# Side-chain preferences at a minibinder's interface with a DUF3037 protein

## The starting interface

The starting design is a 78-residue helical minibinder that rests mainly by its third helix against the target, a DUF3037 domain-containing protein from Bacteroidota. All structures and binding effects described here are computational predictions, with no experimental measurement behind them.

Target sequence: MQGKHLYEYAILRVVPRVEREEFINVGVLLCSKKENFLKCKVSLDITKLKALDSEADAQLFENYLDSLDQICQGKANGSPISQQDAPSRFRWLTANRSSMIQTSRPHGGFSDNLDATLEELFQLFVQ

Starting design: SRAEIIKELYKKLKENPENAKEIIKEYIKLLEKEKSKVKKGSKEWFDYEMMIDYFKSILPMPKEELKQLLKQIIKLAQ

Structure prediction before any mutation:
Amino acid sequence: MQGKHLYEYAILRVVPRVEREEFINVGVLLCSKKENFLKCKVSLDITKLKALDSEADAQLFENYLDSLDQICQGKANGSPISQQDAPSRFRWLTANRSSMIQTSRPHGGFSDNLDATLEELFQLFVQ
Amino acid sequence: SRAEIIKELYKKLKENPENAKEIIKEYIKLLEKEKSKVKKGSKEWFDYEMMIDYFKSILPMPKEELKQLLKQIIKLAQ
């Protein structure tokens, strides 16, 4: 156990045309149950999006990602999930209910600074 | 508004927890109708989607588990 905090992460993906099974990485969700920690970092690269689908509505995806980010933050948006603890929100967000926005499977790790780890994973998988 | 709809939903769920699944199904339909009135793909449209998707995700739960979950959710929403 090198780090002090056990965490899970998942990669957020945009799927502009479901039938093509193509995606771009657009963010990282990071959760630590013991710390009741859940944050995401998101960046949608419009050039990559348009390369997959020249007719893609970037604003539509940005709005969807913002709604997911508010659930990550636990902000009231009318959904009861926003009021549940971080592990419950993480499990709900990673359940892959949408064809447009999907996640990778969760992956585990250990960290002594969860915010720094989120930034490192974001740089590795999204930037 | 979503807030007014959820407030009324919680009131009905408190008054009649034995019919929770039927009440949730009714309010999903109401939320779908209200969502159709907002611009598709807008932030508000996706906020409706998040609420609808949540209630759809809990419908398969066994009745007694659902009742306990709803009791907790309603208490947190005070």

Along helix 3, binder Lys43 forms a salt bridge with target Asp66, and binder Asp47 hydrogen-bonds to target Ser67. Binder Phe46 lies against target Leu60, Asn63 and Tyr64, while binder Met50 sits among target Tyr64, Leu68, Ile71 and Trp92. Further along, binder Tyr54 covers target Pro80, Ile81 and Trp92. Helices 1 and 4 reach the target's stretch from Asn77 to Pro80.

Each trial edits the binder and is compared with the current lead, the best design up to that point, initially the starting design.

## Helix 3 and its flanking helices

The first trial, Arg2Ile + Lys43His, is predicted to bind much more weakly. In the current lead, binder Arg2 hydrogen-bonds to the backbone of target Asn77, and binder Lys43 bonds to target Asp66 and Gln70. The variant has no reliable pose, so its contacts cannot be described. Removing two positively charged anchors is a plausible cause, but this trial cannot separate them, and neither edit is kept.

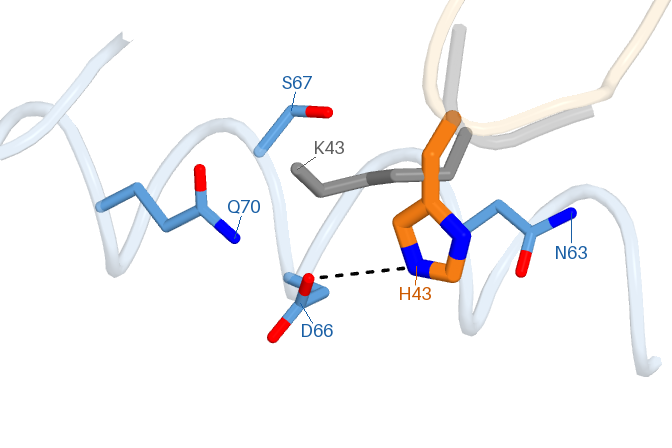
Lys43His near target Asn63, Asp66, Ser67 and Gln70, with the old side chain in gray, the new one in orange and target residues in blue. Only one of the repeated predictions is pictured each time, with dashes for its possible hydrogen bonds; a bond that most other predictions lack is treated as absent in the text.

With Met50Leu, the design is predicted to bind more tightly. Leucine retains methionine's contacts with target Tyr64, Leu68, Ile71 and Trp92 and adds target Ser67. A branched, less flexible side chain probably fits this largely hydrophobic pocket more snugly. The variant becomes the current lead.

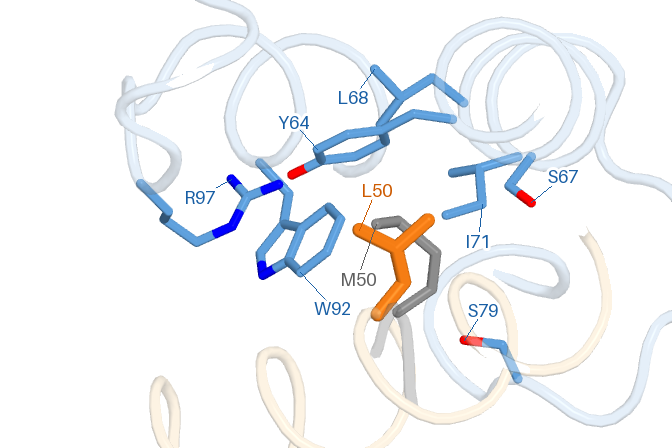
Met50Leu among target Tyr64, Ser67, Leu68, Ile71 and Trp92.

Ile6Asn, in helix 1, is predicted to bind more weakly and is dropped. Both side chains only graze target Gly78, so the contacts do not explain the difference. A polar residue here may disturb the binder's own helical packing.

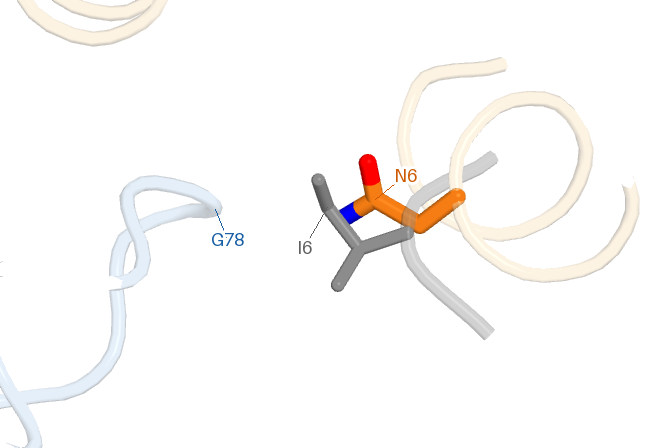
Ile6Asn beside target Gly78.

The pair Leu50His + Met51Glu is predicted to bind more weakly. Histidine gains a hydrogen bond to target Ser67 but loses Trp92, and glutamate exchanges methionine's contacts with target Gly78 and Ser79 for Pro80. Elsewhere the contacts shift, with binder Lys43 losing its salt bridge and hydrogen bond. Polarity in the hydrophobic pocket may be costly, although neither edit is isolated. Both are discarded.

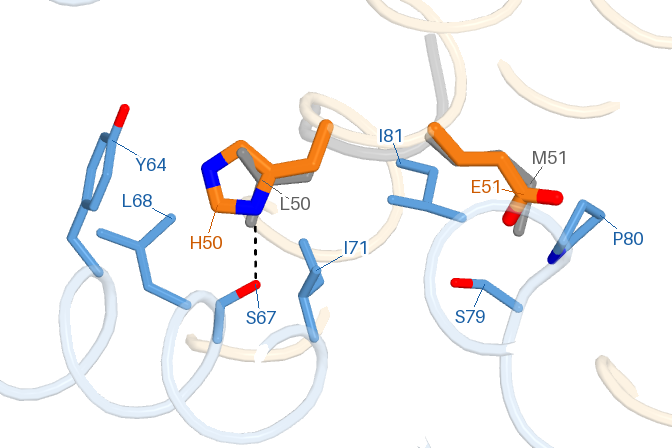
Leu50His + Met51Glu with target Tyr64, Ser67, Leu68, Ile71, Ser79 and Pro80.

Leu76Ala, in helix 4, is predicted to bind about as tightly as the current lead, which stays in place. Leucine and alanine alike merely brush target Gln83, suggesting that the larger side chain contributes little.

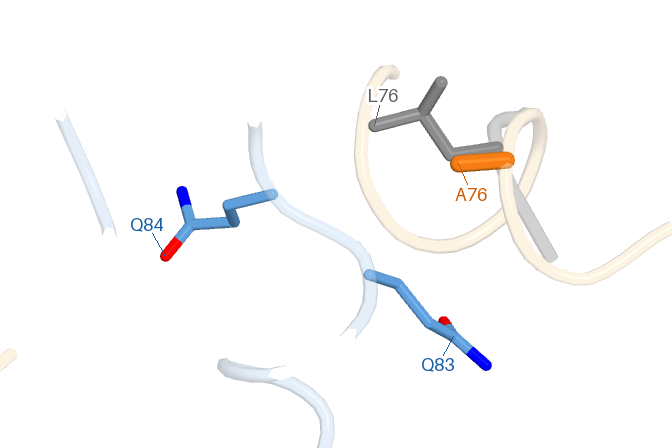
Leu76Ala near target Gln83 and Gln84.

When the edits are Glu49Met + Leu76Ala, the design is predicted to bind more tightly. Glutamate has no persistent target contact, whereas methionine lies against target Tyr64, and binder Ile73 also gains a contact with target Gln84. Ala76 still only brushes target Gln83. Since Leu76Ala alone is neutral, the gain probably comes from Met49 covering the aromatic ring with a nonpolar side chain. Both edits enter the current lead.

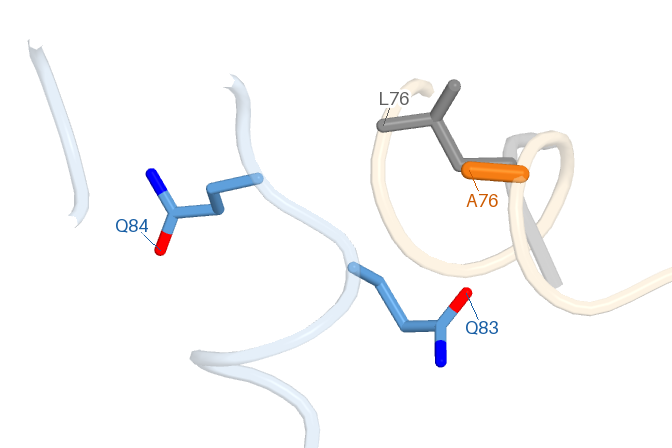
Leu76Ala, one edit of the pair, near target Gln83 and Gln84.

## The target helix from Leu60 to Ile71

Lys43Ser is predicted to bind much more weakly. Lysine lies along target Asp66 and Ser67, pairing its charge with Asp66 and hydrogen-bonding to Gln70, whereas serine makes only a glancing contact with Ser67. Binder Ile73 also loses target Gln84. Serine appears to lack both the reach and the charge this site favors, and Lys43 is retained.

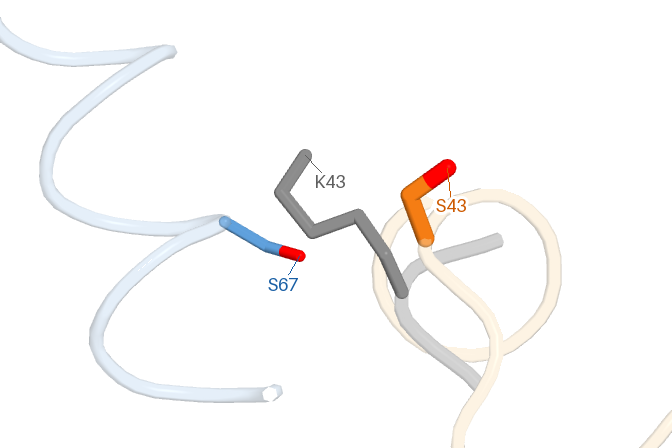
Lys43Ser near target Ser67, with the old binder superimposed on the new pose.

For Leu50Glu, the design is predicted to bind much more weakly. Leucine spans the pocket from target Tyr64 to Trp92, but glutamate keeps only Ile71. Binder Ser57 loses its hydrogen bond to target Trp92, and binder Ile73 its contact with target Gln84. The cost of placing a charge among hydrophobic side chains is the likely cause, and the edit is set aside.

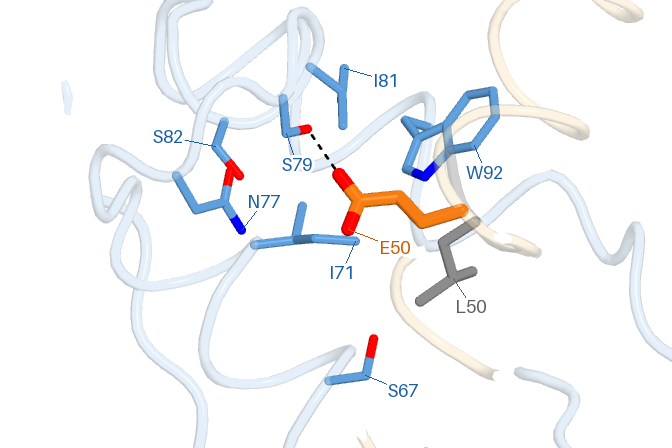
Leu50Glu with target Ser67, Ile71, Ile81 and Trp92.

On its own, Lys43His is predicted to bind much more weakly. Histidine contacts and hydrogen-bonds to target Asn63 and Asp66, but the salt bridge and the bond to target Gln70 disappear, as does binder Ile73's contact with target Gln84. Hydrogen bonds from a shorter, mostly neutral side chain seem a poor substitute for lysine's charge, so lysine stays. This edit could account for the first trial's loss, leaving the importance of binder Arg2 unresolved.

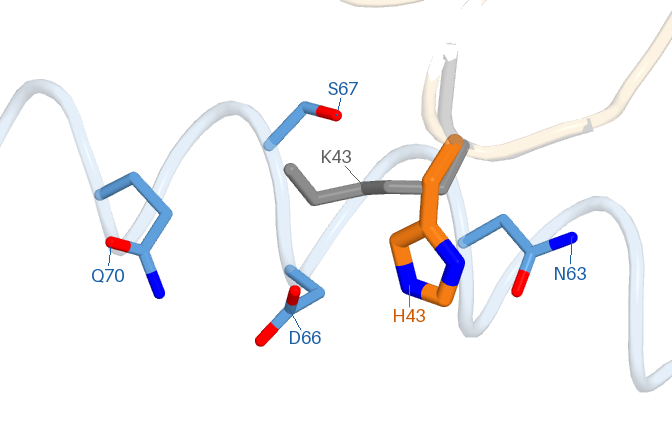
Lys43His with target Asn63, Asp66, Ser67 and Gln70.

The Phe46His variant is predicted to bind much more weakly and is not adopted. In the current lead, phenylalanine touches target Leu60, Asn63, Tyr64 and Met100. Histidine keeps all but Met100 and adds a hydrogen bond to the Leu60 backbone, while binder Ile73 again loses target Gln84. With so much of the contact preserved, the ring's polarity is the likelier problem on this mostly nonpolar surface.

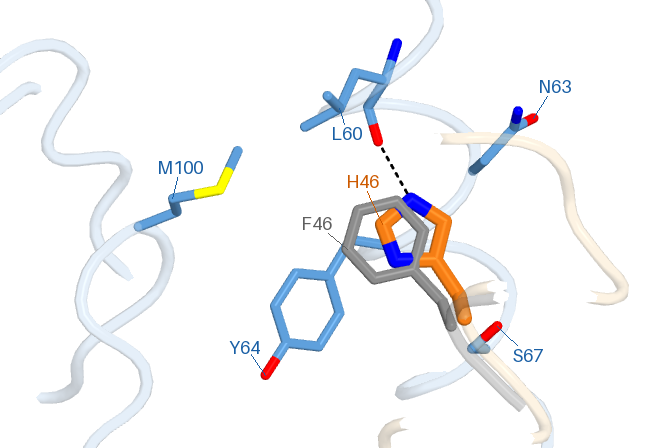
Phe46His against target Leu60, Asn63, Tyr64 and Met100.

## Helix 4 and the target's Gln83 and Gln84

Ala77Val is predicted to leave binding essentially unchanged, and the current lead stands. Either side chain rests on target Gln83, so extra bulk seems to add little. Binder Ile73 loses target Gln84 here too, which suggests that losing this contact does not explain the preceding large declines.

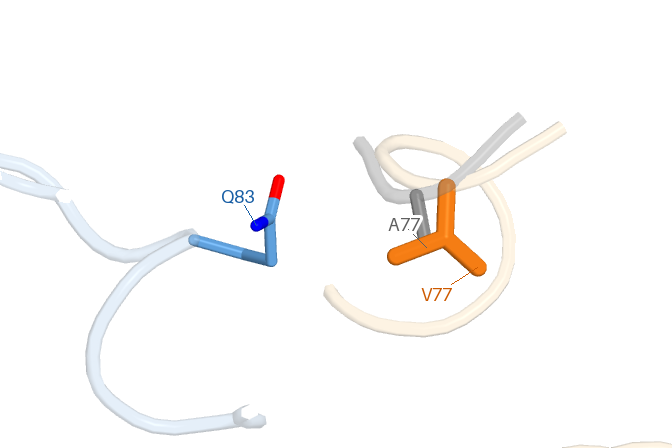
Ala77Val against target Gln83.

Ile73Gln is likewise predicted to bind about as tightly, and is not carried forward. Glutamine keeps isoleucine's contact with target Pro80 and replaces packing on target Gln84 with a hydrogen bond, while binder Leu50 loses target Tyr64. This edge of the interface appears to accept either polar or nonpolar chemistry.

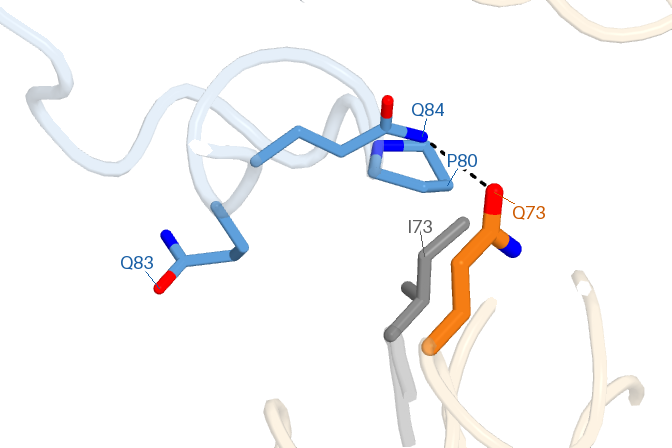
Ile73Gln with target Pro80, Gln83 and Gln84.

Together, Ser57His + Leu69Gln are predicted to bind much more weakly. Histidine leans on target Trp92 without serine's hydrogen bond, and glutamine hydrogen-bonds to target Gln84, which leucine only skims. Binder Leu50 also loses target Tyr64. Crowding beside the tryptophan or disturbed packing within the binder could be responsible, but the edits cannot be told apart. Neither is kept.

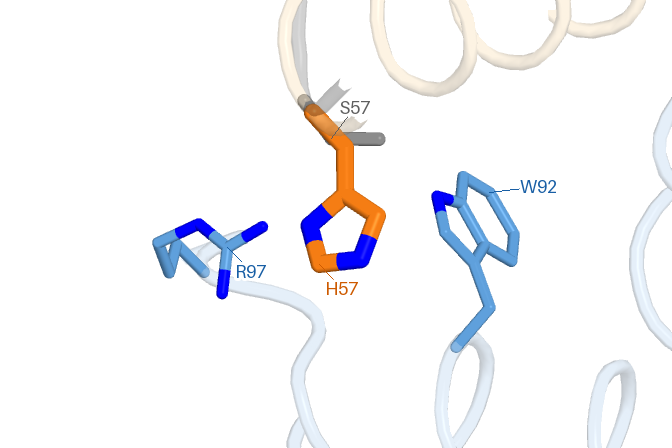
Ser57His, one edit of the pair, near target Trp92 and Arg97.

## The Leu60 patch and the Gly78 to Pro80 segment

With Ser42Gln + Phe46Val, predicted binding is about the same, so the current lead is unchanged. Binder position 42, in a loop, only grazes target Asn63 in either form. Valine keeps target Asn63 and Tyr64 but gives up Leu60 and Met100. Binder Trp45 now covers both, and binder Met49 also reaches Met100, although binder Leu50 loses target Ser67 and Ile71. Neighbors may thus compensate for a smaller residue at position 46. Set beside Phe46His, this suggests that nonpolar character matters more than a ring.

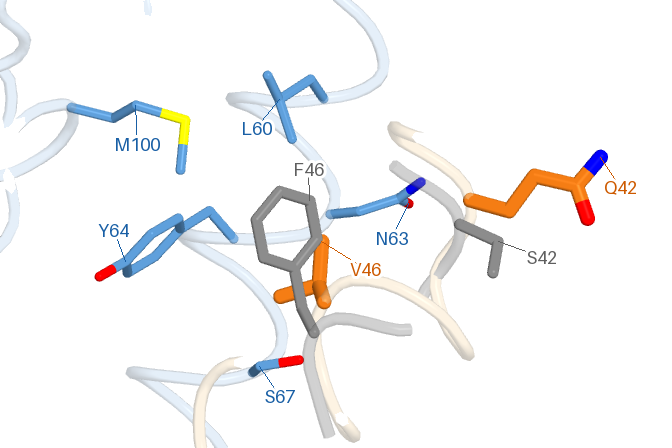
Ser42Gln + Phe46Val near target Leu60, Asn63, Tyr64 and Met100.

Tyr10Asp, in helix 1, is predicted to bind much more weakly and is discarded. Tyrosine has only a marginal contact with target Pro80, and aspartate has no lasting contact. Binder Leu50 and Ile73 lose target Tyr64 and Gln84, respectively, but each loss also occurs in a neutral trial. The contacts therefore explain little, and the tyrosine may instead support the binder's fold.

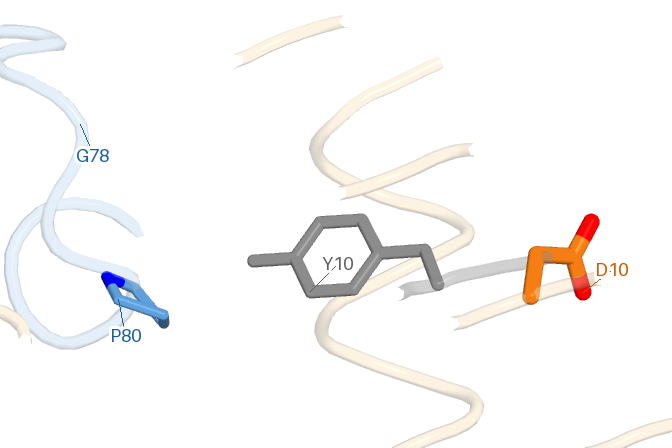
Tyr10Asp near target Gly78 and Pro80.

The Met51Asp design is predicted to bind more tightly. Aspartate preserves the contacts that methionine makes in the current lead, with target Ser79 and Pro80, and adds a hydrogen bond to Ser79. Helix 4 also gains contacts, through binder Leu69 with target Gln84 and binder Ile73 with target Gln83. The short carboxylate seems well placed for the serine. The longer glutamate, tried only alongside Leu50His, makes no such bond. Met51Asp is carried forward.

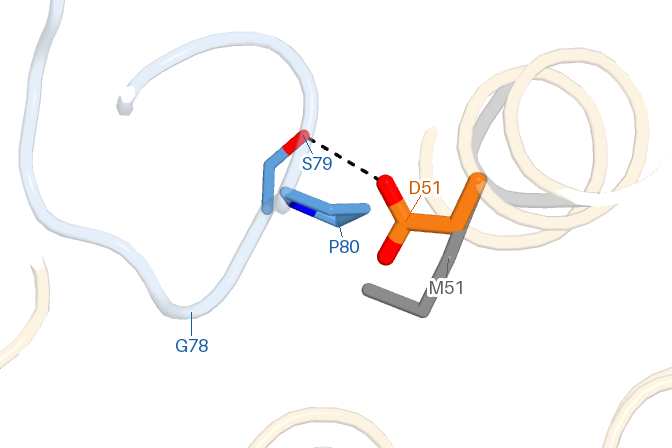
Met51Asp beside target Gly78, Ser79 and Pro80.

## What the target asks of a binder

The best design overall carries Glu49Met + Met50Leu + Met51Asp + Leu76Ala. It has a confidently modelled interface and is predicted to bind much more tightly than the starting design.

Final design: SRAEIIKELYKKLKENPENAKEIIKEYIKLLEKEKSKVKKGSKEWFDYMLDIDYFKSILPMPKEELKQLLKQIIKAAQ

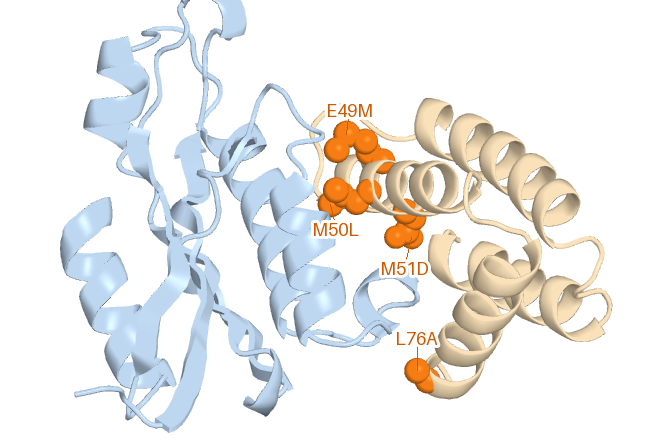
The final complex, with the target in pale blue, the binder in pale orange and side chains that differ from the start as orange spheres.

The predictions favor a hydrophobic center on helix 3 with precisely placed polar groups around it. At the center, they prefer leucine at binder position 50 for the target's Tyr64, Leu68, Ile71 and Trp92 pocket, a nonpolar residue at 46, and methionine at 49 against target Tyr64. Around it, they favor lysine at binder position 43 for target Asp66 and Gln70, and aspartate at 51 for target Ser79. Binder Asp47, Tyr54 and Ser57 hydrogen-bond to target Ser67, Gln84 and Trp92 in the final model, though none is tested alone. Binder positions 73, 76 and 77 tolerate the substitutions tried.

The predictions disfavor a charge at binder position 50, histidine at 46, and serine or histidine at 43. They also argue against small polar replacements for binder Ile6 and Tyr10, despite how little either touches the target. A new hydrogen bond appears most useful when it preserves the packing and charge pairing already present.